# Mutating a minibinder against XisI, step by step

The surface that this binder covers on the bacterial protein XisI is mostly helical, with nonpolar side chains lying among acidic and other polar ones. The binder is an 85-residue miniprotein.

Target sequence: MNELEKYRSAIKVILTEYYEIANIQVTENREVEASDRLAFDETRDQYLWFRFGWEGKKQIKYIIMYLCIKNGKIWVETDATNFCVVDDLLSAGIPQSDIVLGFHHPSKRELTEFAIA

Starting binder: MEELFREFRARLRERVERHGARLISAPYAQQPNLLGVAVKLRGEYHLVDMYYIENRYIIKIGDEVREFSSMKDAIDFIEERVLLQ

Predicted complex (target, then binder):
Amino acid sequence: MNELEKYRSAIKVILTEYYEIANIQVTENREVEASDRLAFDETRDQYLWFRFGWEGKKQIKYIIMYLCIKNGKIWVETDATNFCVVDDLLSAGIPQSDIVLGFHHPSKRELTEFAIA
Amino acid sequence: MEELFREFRARLRERVERHGARLISAPYAQQPNLLGVAVKLRGEYHLVDMYYIENRYIIKIGDEVREFSSMKDAIDFIEERVLLQ
């Protein structure tokens, strides 16, 4: 398995596990008409975990987590959770230098050990 | 707090992996003093919450809540309830 395929596999595993864990919580709250969704485009390396549906009369449609691969590095573009997806990526064997925190302003990325771009 | 949570997660992951399980950052943490994780063991997810309040570690697993003064004791408890079953 080449390095890029390793990154794709890690992203899919991690997002799928988050999705499955979130499904445990949805089962416990049956009043919500919104559901979590996964969308993986391996051709363009776009990986989404999002929520779509209704809470009462309000439509819910937002990205919970969005990862992509650009130039051999994993970009964490959106993380609307309090979890540390970076910790799970590091544990999967992805080096810090290949992880970019896209949701941080570029000036804040210089204050971490993660890739700037 | 981020350094404390990183250390807790790292030490817990090492313990969890010794038992052939997998530690996953849980997406349900909703408070700044809360670290939520899931332990995946034999295809099942075990949800664990750790609250750090007033220099105490409060561990919640299901309906069971326990308080510890050290990180080691908190991790030993998680091992006993989740990994040694």

All structures and binding effects here come from computation, and none is an experimental measurement. Each step mutates the parent, meaning the best binder so far, and is compared with it.

## Step 1: Tyr45 to Arg

Q: Briefly, how does Tyr45 to Arg change predicted binding?

A: It erodes predicted binding. Tyr45, on the binder's third strand, lies against target Glu20, Ile21 and Ile24 and hydrogen-bonds to that glutamate. Arginine offers a complementary charge, yet no reliable pose emerges, suggesting that the ring's packing matters more.

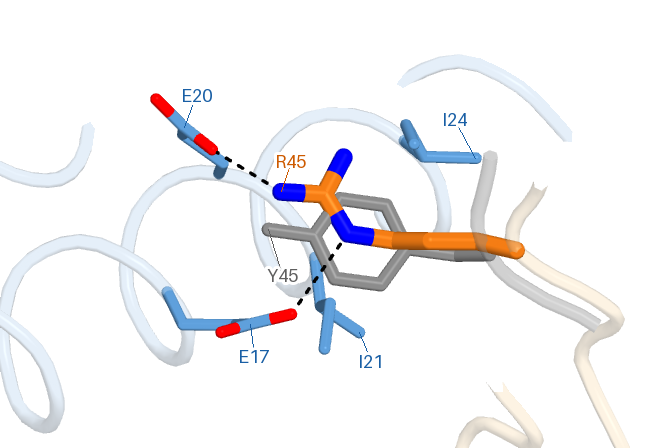
Tyr45 to Arg, with the old side chain gray, the new one orange, and target Glu17, Glu20, Ile21 and Ile24 blue. The close-ups each come from a single predicted structure, whose polar contacts are dashed; a bond that most other predictions lack is treated as absent in the text.

## Step 2: Ala38 to Trp, Tyr45 to Asn

Q: Do Ala38 to Trp and Tyr45 to Asn make a poorer predicted binder?

A: Yes, far poorer, with no dependable pose. Ala38, on the binder's second strand, touches target Ile21. Tryptophan may crowd that spot, and asparagine lacks tyrosine's broad face, but their effects cannot be separated.

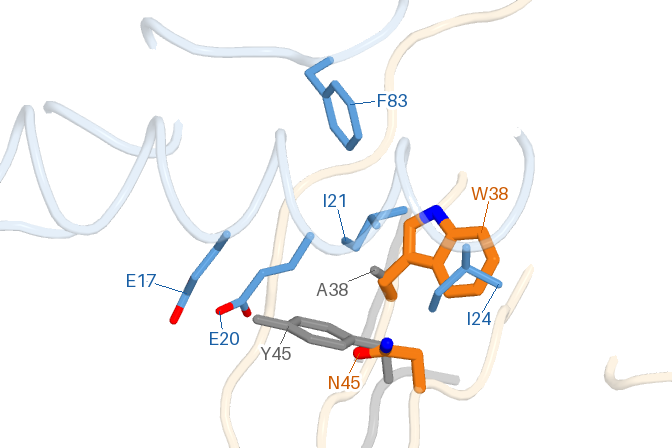
Ala38 to Trp and Tyr45 to Asn, with target Glu20, Ile21 and Ile24.

## Step 3: Tyr28 to Arg

Q: Could you say whether the binder should attach better after Tyr28 to Arg?

A: No, it is predicted to attach about as before. The binder's loop tyrosine rests on target Gln25, which arginine only grazes, so that contact seems to contribute little. The parent stays.

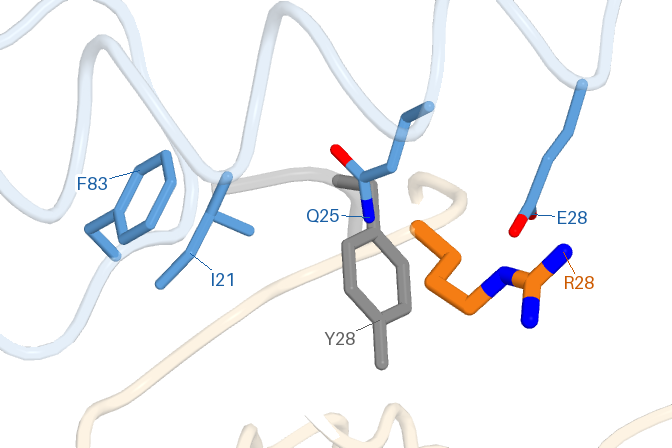
Tyr28 to Arg, with target Ile21, Gln25, Glu28 and Phe83.

## Step 4: Lys40 to His, Tyr45 to Asn

Q: How do Lys40 to His and Tyr45 to Asn affect binding?

A: They sharply erode predicted binding, leaving the pose uncertain. Lys40, on the binder's second strand, forms a salt bridge with target Glu17. Shorter, mostly neutral histidine would probably lose it, though removing tyrosine could also explain the result.

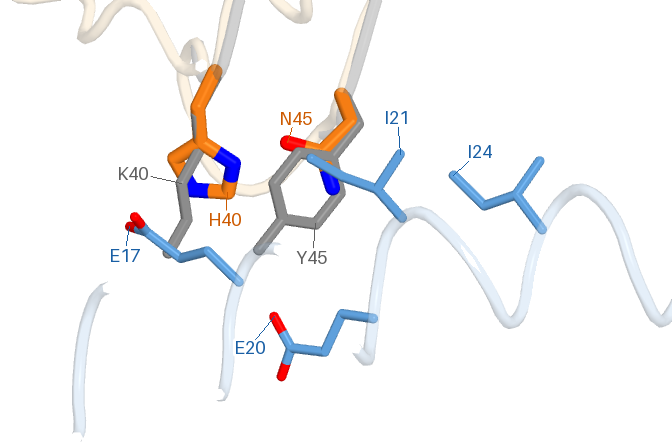
Lys40 to His and Tyr45 to Asn, laid onto the parent's pose, with target Glu17, Glu20 and Ile21.

## Step 5: Tyr28 to Leu, Tyr45 to Lys

Q: Is the variant with Tyr28 to Leu and Tyr45 to Lys a poorer predicted binder?

A: Yes, far poorer, and it cannot be placed reliably. Two rings go at once, one from target Gln25 and one from the patch around target Ile21, so this step cannot apportion the loss.

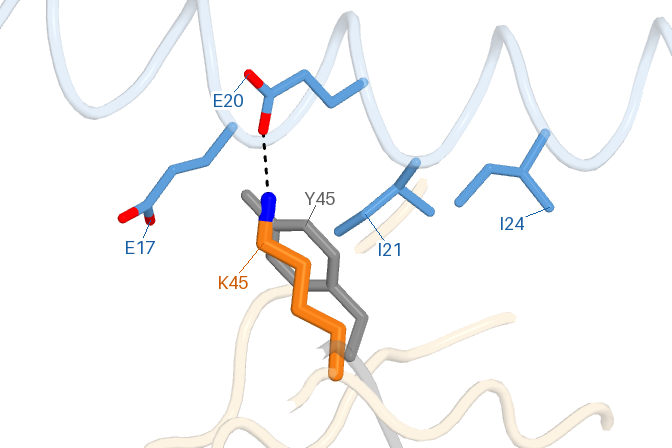
Tyr45 to Lys, with target Glu17, Glu20, Ile21 and Ile24.

## Step 6: Gln30 to Arg

Q: Is the binder expected to attach better after Gln30 to Arg?

A: No, about as before, so the parent stays. This binder loop residue only brushes target Asn82, and arginine finds no lasting partner.

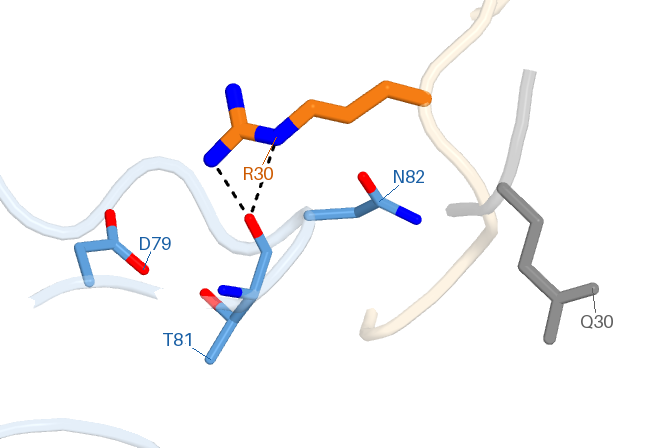
Gln30 to Arg, with target Asp79, Thr81 and Asn82.

## Step 7: Tyr45 to Lys

Q: What does Tyr45 to Lys alone do to binding?

A: It greatly erodes predicted binding, with no trustworthy pose. This mutation is thus enough for a loss like that in step 5. Like arginine, flexible, charged lysine apparently cannot replace a ring spread over target Ile21 and Ile24.

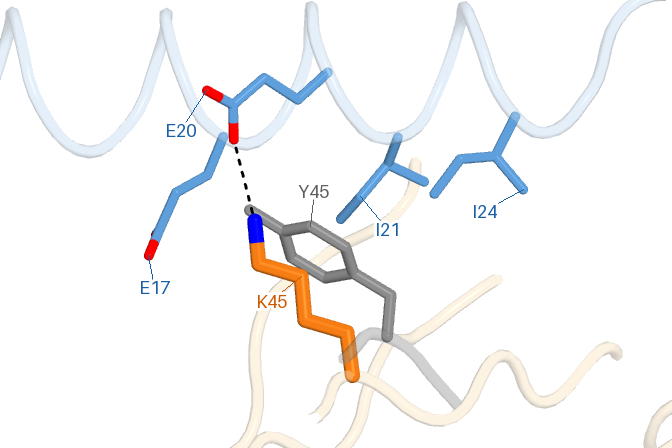
Tyr45 to Lys, with target Glu17, Glu20, Ile21 and Ile24.

## Step 8: Pro27 to Val

Q: Is the Pro27 to Val variant a poorer predicted binder than the parent?

A: Yes, far poorer. Binder Pro27 sits in a loop against target Phe83, and with valine the pose is unresolved. Valine is also nonpolar, so proline's shape or backbone restraint probably matters.

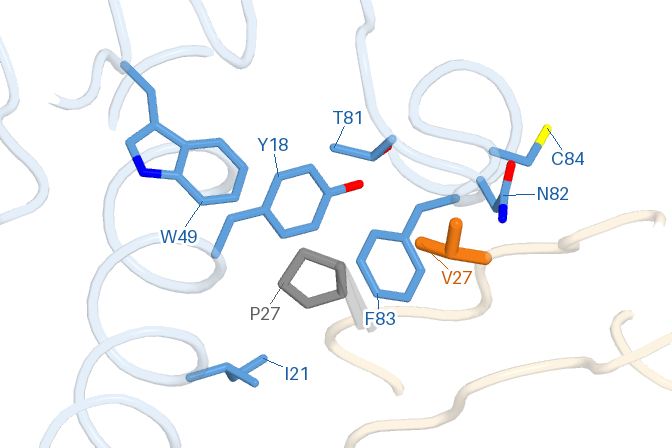
Pro27 to Val, laid onto the parent's pose, with target Tyr18, Trp49 and Phe83.

## Step 9: Gln30 to Pro

Q: Could you say whether Gln30 to Pro helps the binder attach?

A: No, predicted attachment is about the same, and the parent stays. Proline, like glutamine, merely skims target Asn82. Binder Arg13 loses its salt bridge to target Asp87 at no evident cost.

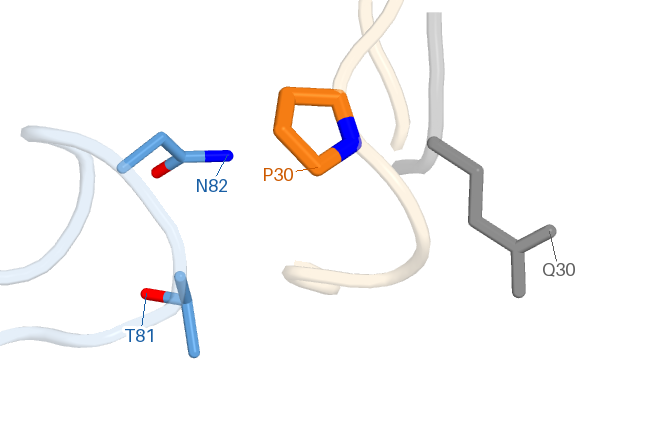
Gln30 to Pro, with target Thr81 and Asn82.

## Step 10: Ser25 to Phe

Q: How does Ser25 to Phe change binding?

A: It severely erodes predicted binding. Ser25, on the binder's first strand, touches target Phe83 and hydrogen-bonds to target Asp88 and the backbone of target Cys84. Phenylalanine yields no credible pose, plausibly because its bulky side chain cannot make such bonds.

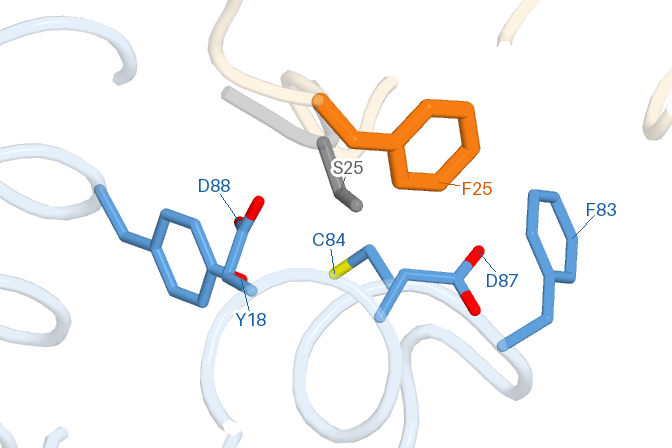
Ser25 to Phe, with target Phe83, Cys84 and Asp88.

## Step 11: Pro27 to Ser

Q: Does Pro27 to Ser make a poorer predicted binder?

A: Yes, far poorer, without a settled pose. Serine, like valine, removes the ring that meets target Phe83 and frees the backbone, supporting the idea that this loop needs proline's geometry.

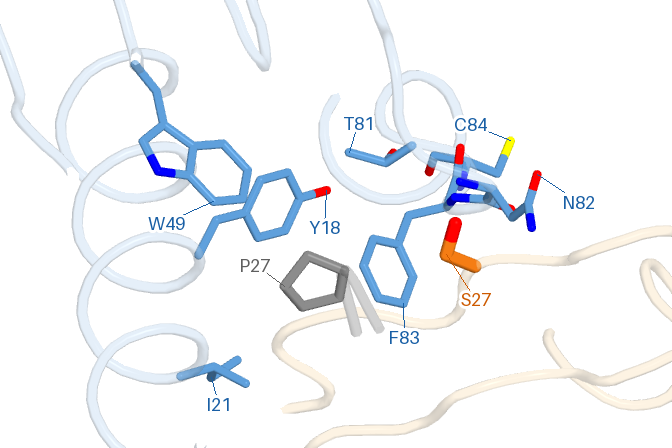
Pro27 to Ser, laid onto the parent's pose, with target Tyr18, Trp49 and Phe83.

## Step 12: Ser25 to Asn

Q: Does the binder attach better after Ser25 to Asn?

A: Yes, it is predicted to attach better, and becomes the parent. The hydrogen bond to target Cys84's backbone survives, as does the one from the binder's backbone to target Asp88. Serine's side-chain bond to that aspartate and its contact with target Phe83 give way to packing against target Cys84 and Asp88.

Binder Pro27 also gains contact with target Tyr18, and binder Tyr28 with target Ala22. The amide seems to fill more space while still hydrogen-bonding, which phenylalanine cannot do.

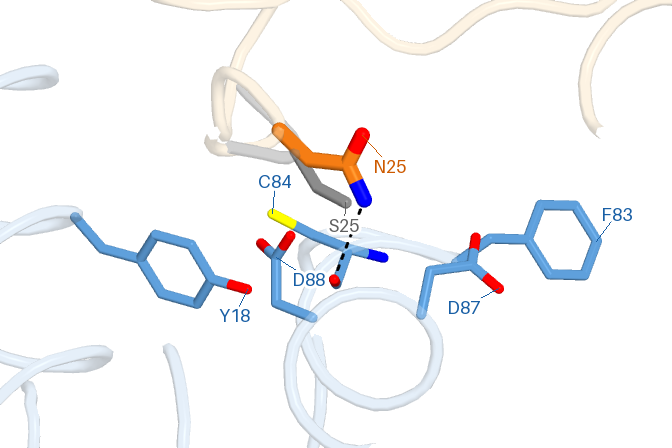
Ser25 to Asn, with target Tyr18, Phe83, Cys84 and Asp88.

## Step 13: Ile24 to Asn, Tyr45 to Asn

Q: How do Ile24 to Asn and Tyr45 to Asn change binding?

A: They greatly erode predicted binding, and no reliable pose remains. The binder's Ile24, on its first strand, nestles against target Glu17, Tyr18 and Ile21. Both mutations probably strip nonpolar cover from that helix, though neither is isolated.

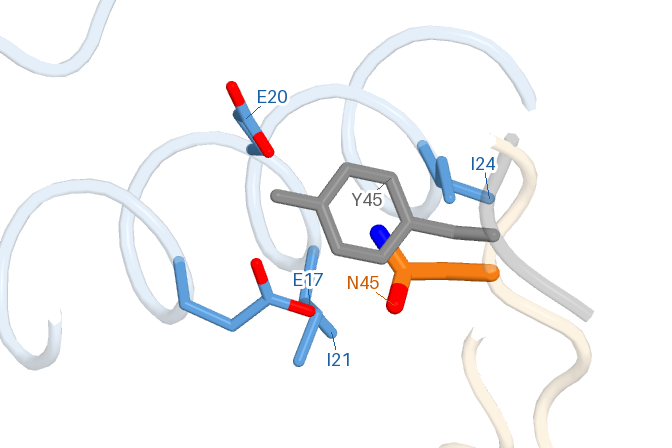
Tyr45 to Asn, with target Glu17, Glu20, Ile21 and Ile24.

## Step 14: Arg13 to Tyr, Arg22 to Asn

Q: Is the variant with Arg13 to Tyr and Arg22 to Asn a poorer predicted binder?

A: Yes, far poorer. Arg13, on the binder's first helix, touches target Ser91, and Arg22, on its first strand, forms a salt bridge with target Glu17. Neither replacement holds a contact, and the pose shifts. New interactions, including a salt bridge from binder Arg6 to target Asp87, evidently do not compensate. Either mutation could be responsible.

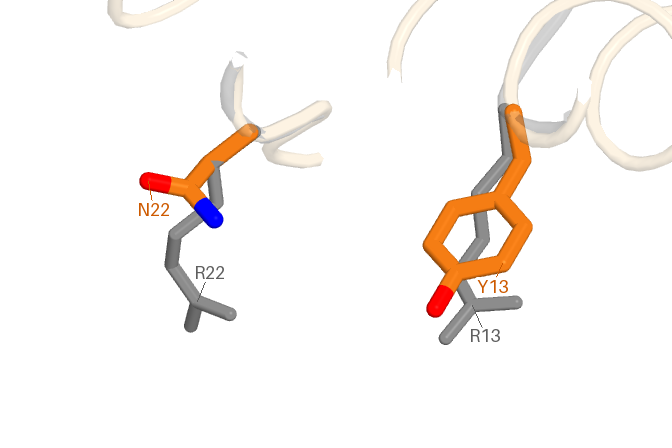
Arg13 to Tyr and Arg22 to Asn, with the parent laid onto the new pose and no target residue close enough to draw.

## Step 15: Tyr28 to Arg

Q: Could you say whether this parent attaches better after Tyr28 to Arg?

A: No, it is predicted to attach less well. Tyrosine now rests on target Ala22, whereas arginine lies against target Gln25. The pose shifts, and despite some new contacts, binder Ile24 leaves target Tyr18 and binder Asn25 loses its backbone bond to target Asp88. A mutation tolerated in one parent can be costly in another.

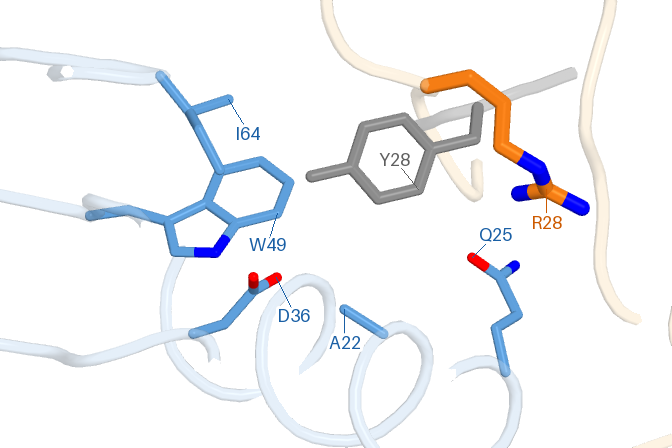
Tyr28 to Arg, with target Ala22, Gln25, Asp36 and Trp49.

## Step 16: Ala26 to Asn

Q: Briefly, what does Ala26 to Asn do to binding?

A: It boosts predicted binding and is carried forward. Alanine, in the binder's loop, scarcely reaches target Ile21 and Gln25. The longer asparagine leans on the first and hydrogen-bonds to the second, which may explain the gain. Binder Ile24 meanwhile trades target Ile21 for target Ile14.

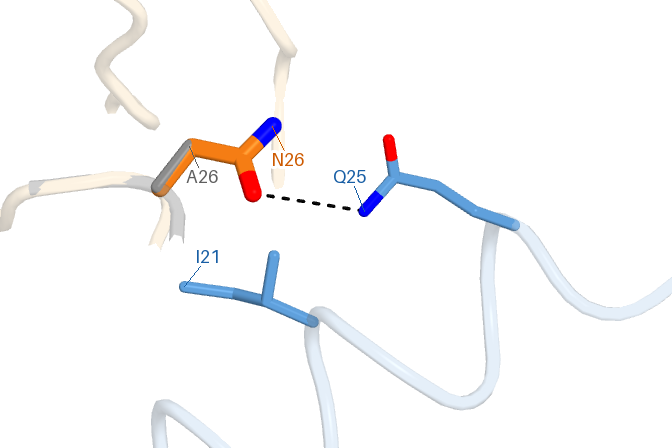
Ala26 to Asn, with target Ile21 and Gln25.

## Step 17: Asn26 to Thr, Pro27 to Phe

Q: Do Asn26 to Thr and Pro27 to Phe make a poorer predicted binder?

A: Yes, far poorer. Position 26 leaves target Ile21 and Gln25 for packing and a backbone hydrogen bond with target Phe83. Proline's seat against target Tyr18, Trp49 and Thr81 is lost, and phenylalanine meets target Asn82 instead. This fits the earlier proline losses, although threonine may contribute.

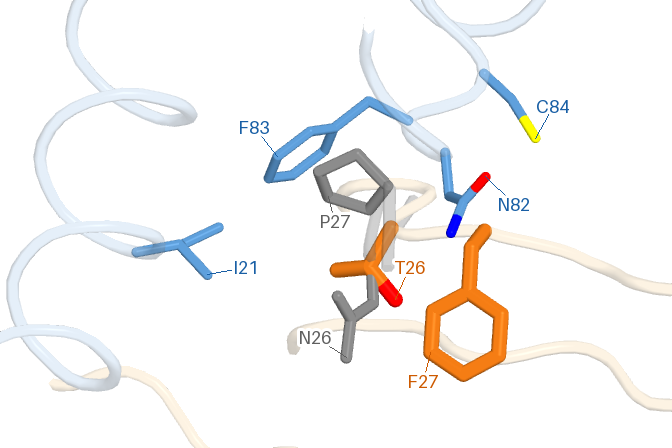
Asn26 to Thr and Pro27 to Phe, with the parent laid onto the new pose, beside target Ile21, Asn82 and Phe83.

## Step 18: Ala10 to Arg, Tyr28 to Arg

Q: Does the binder attach better after Ala10 to Arg and Tyr28 to Arg?

A: Yes, it is predicted to attach better, and both are kept. In this parent, binder Tyr28 touches target Ala22 and Trp49 and hydrogen-bonds to target Asp36. Arginine keeps the alanine contact and forms a salt bridge with that aspartate, despite the like charge of target Arg51 nearby.

Position 10, on the binder's first helix, has no stable target contact before or after. The salt bridge, absent in steps 3 and 15, is a plausible cause, but neither mutation is tested alone in this parent.

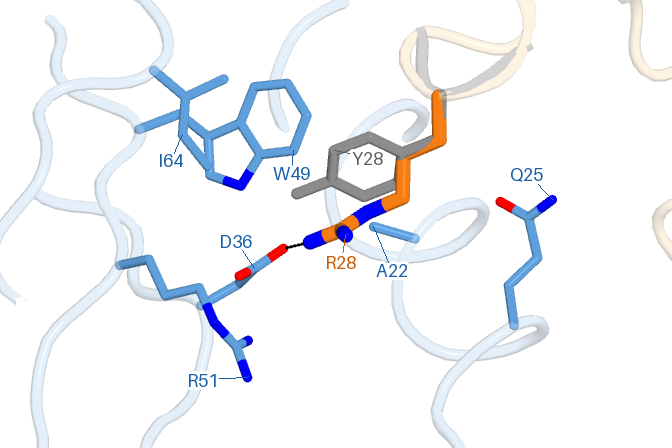
Tyr28 to Arg, with target Ala22, Asp36, Trp49 and Arg51.

## What XisI wants from a binder

The best design carries Ala10 to Arg, Ser25 to Asn, Ala26 to Asn and Tyr28 to Arg. It is predicted to bind far better than the start, with a confidently modelled interface.

Final binder: MEELFREFRRRLRERVERHGARLINNPRAQQPNLLGVAVKLRGEYHLVDMYYIENRYIIKIGDEVREFSSMKDAIDFIEERVLLQ

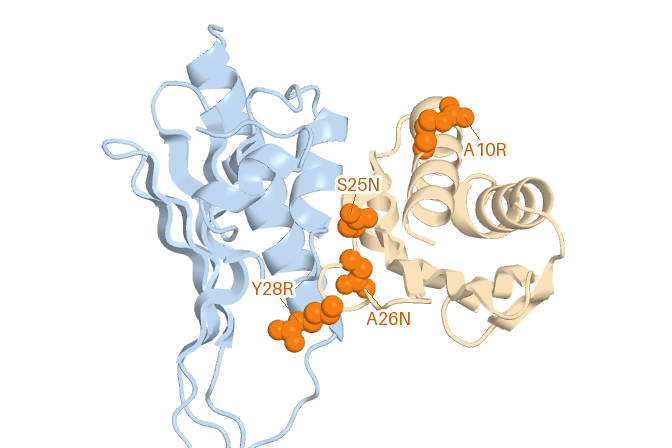
The final complex, with the target pale blue, the binder pale orange and side chains that differ from the start as orange spheres.

The predictions favor nonpolar cover around target Tyr18 and Ile21, supplied by binder Ile24, Pro27, Ala38 and Tyr45. Single mutations support the proline and tyrosine most directly. Asparagine is favored at binder position 25, against target Cys84 and Asp88, and at position 26, against target Ile21, although its hydrogen bond to target Gln25 is absent from the final model.

Around this core, the favored design pairs positive side chains with acids: binder Arg22 and Lys40 with target Glu17, binder Arg9 with target Asp88, and binder Arg28 with target Asp36. Arginine at 28 appears useful only when it reaches that partner, while position 30 tolerates both replacements tried.

The predictions argue against trading the binder's Tyr45 for a positive charge, replacing its Pro27, or putting a bulky ring at its position 25.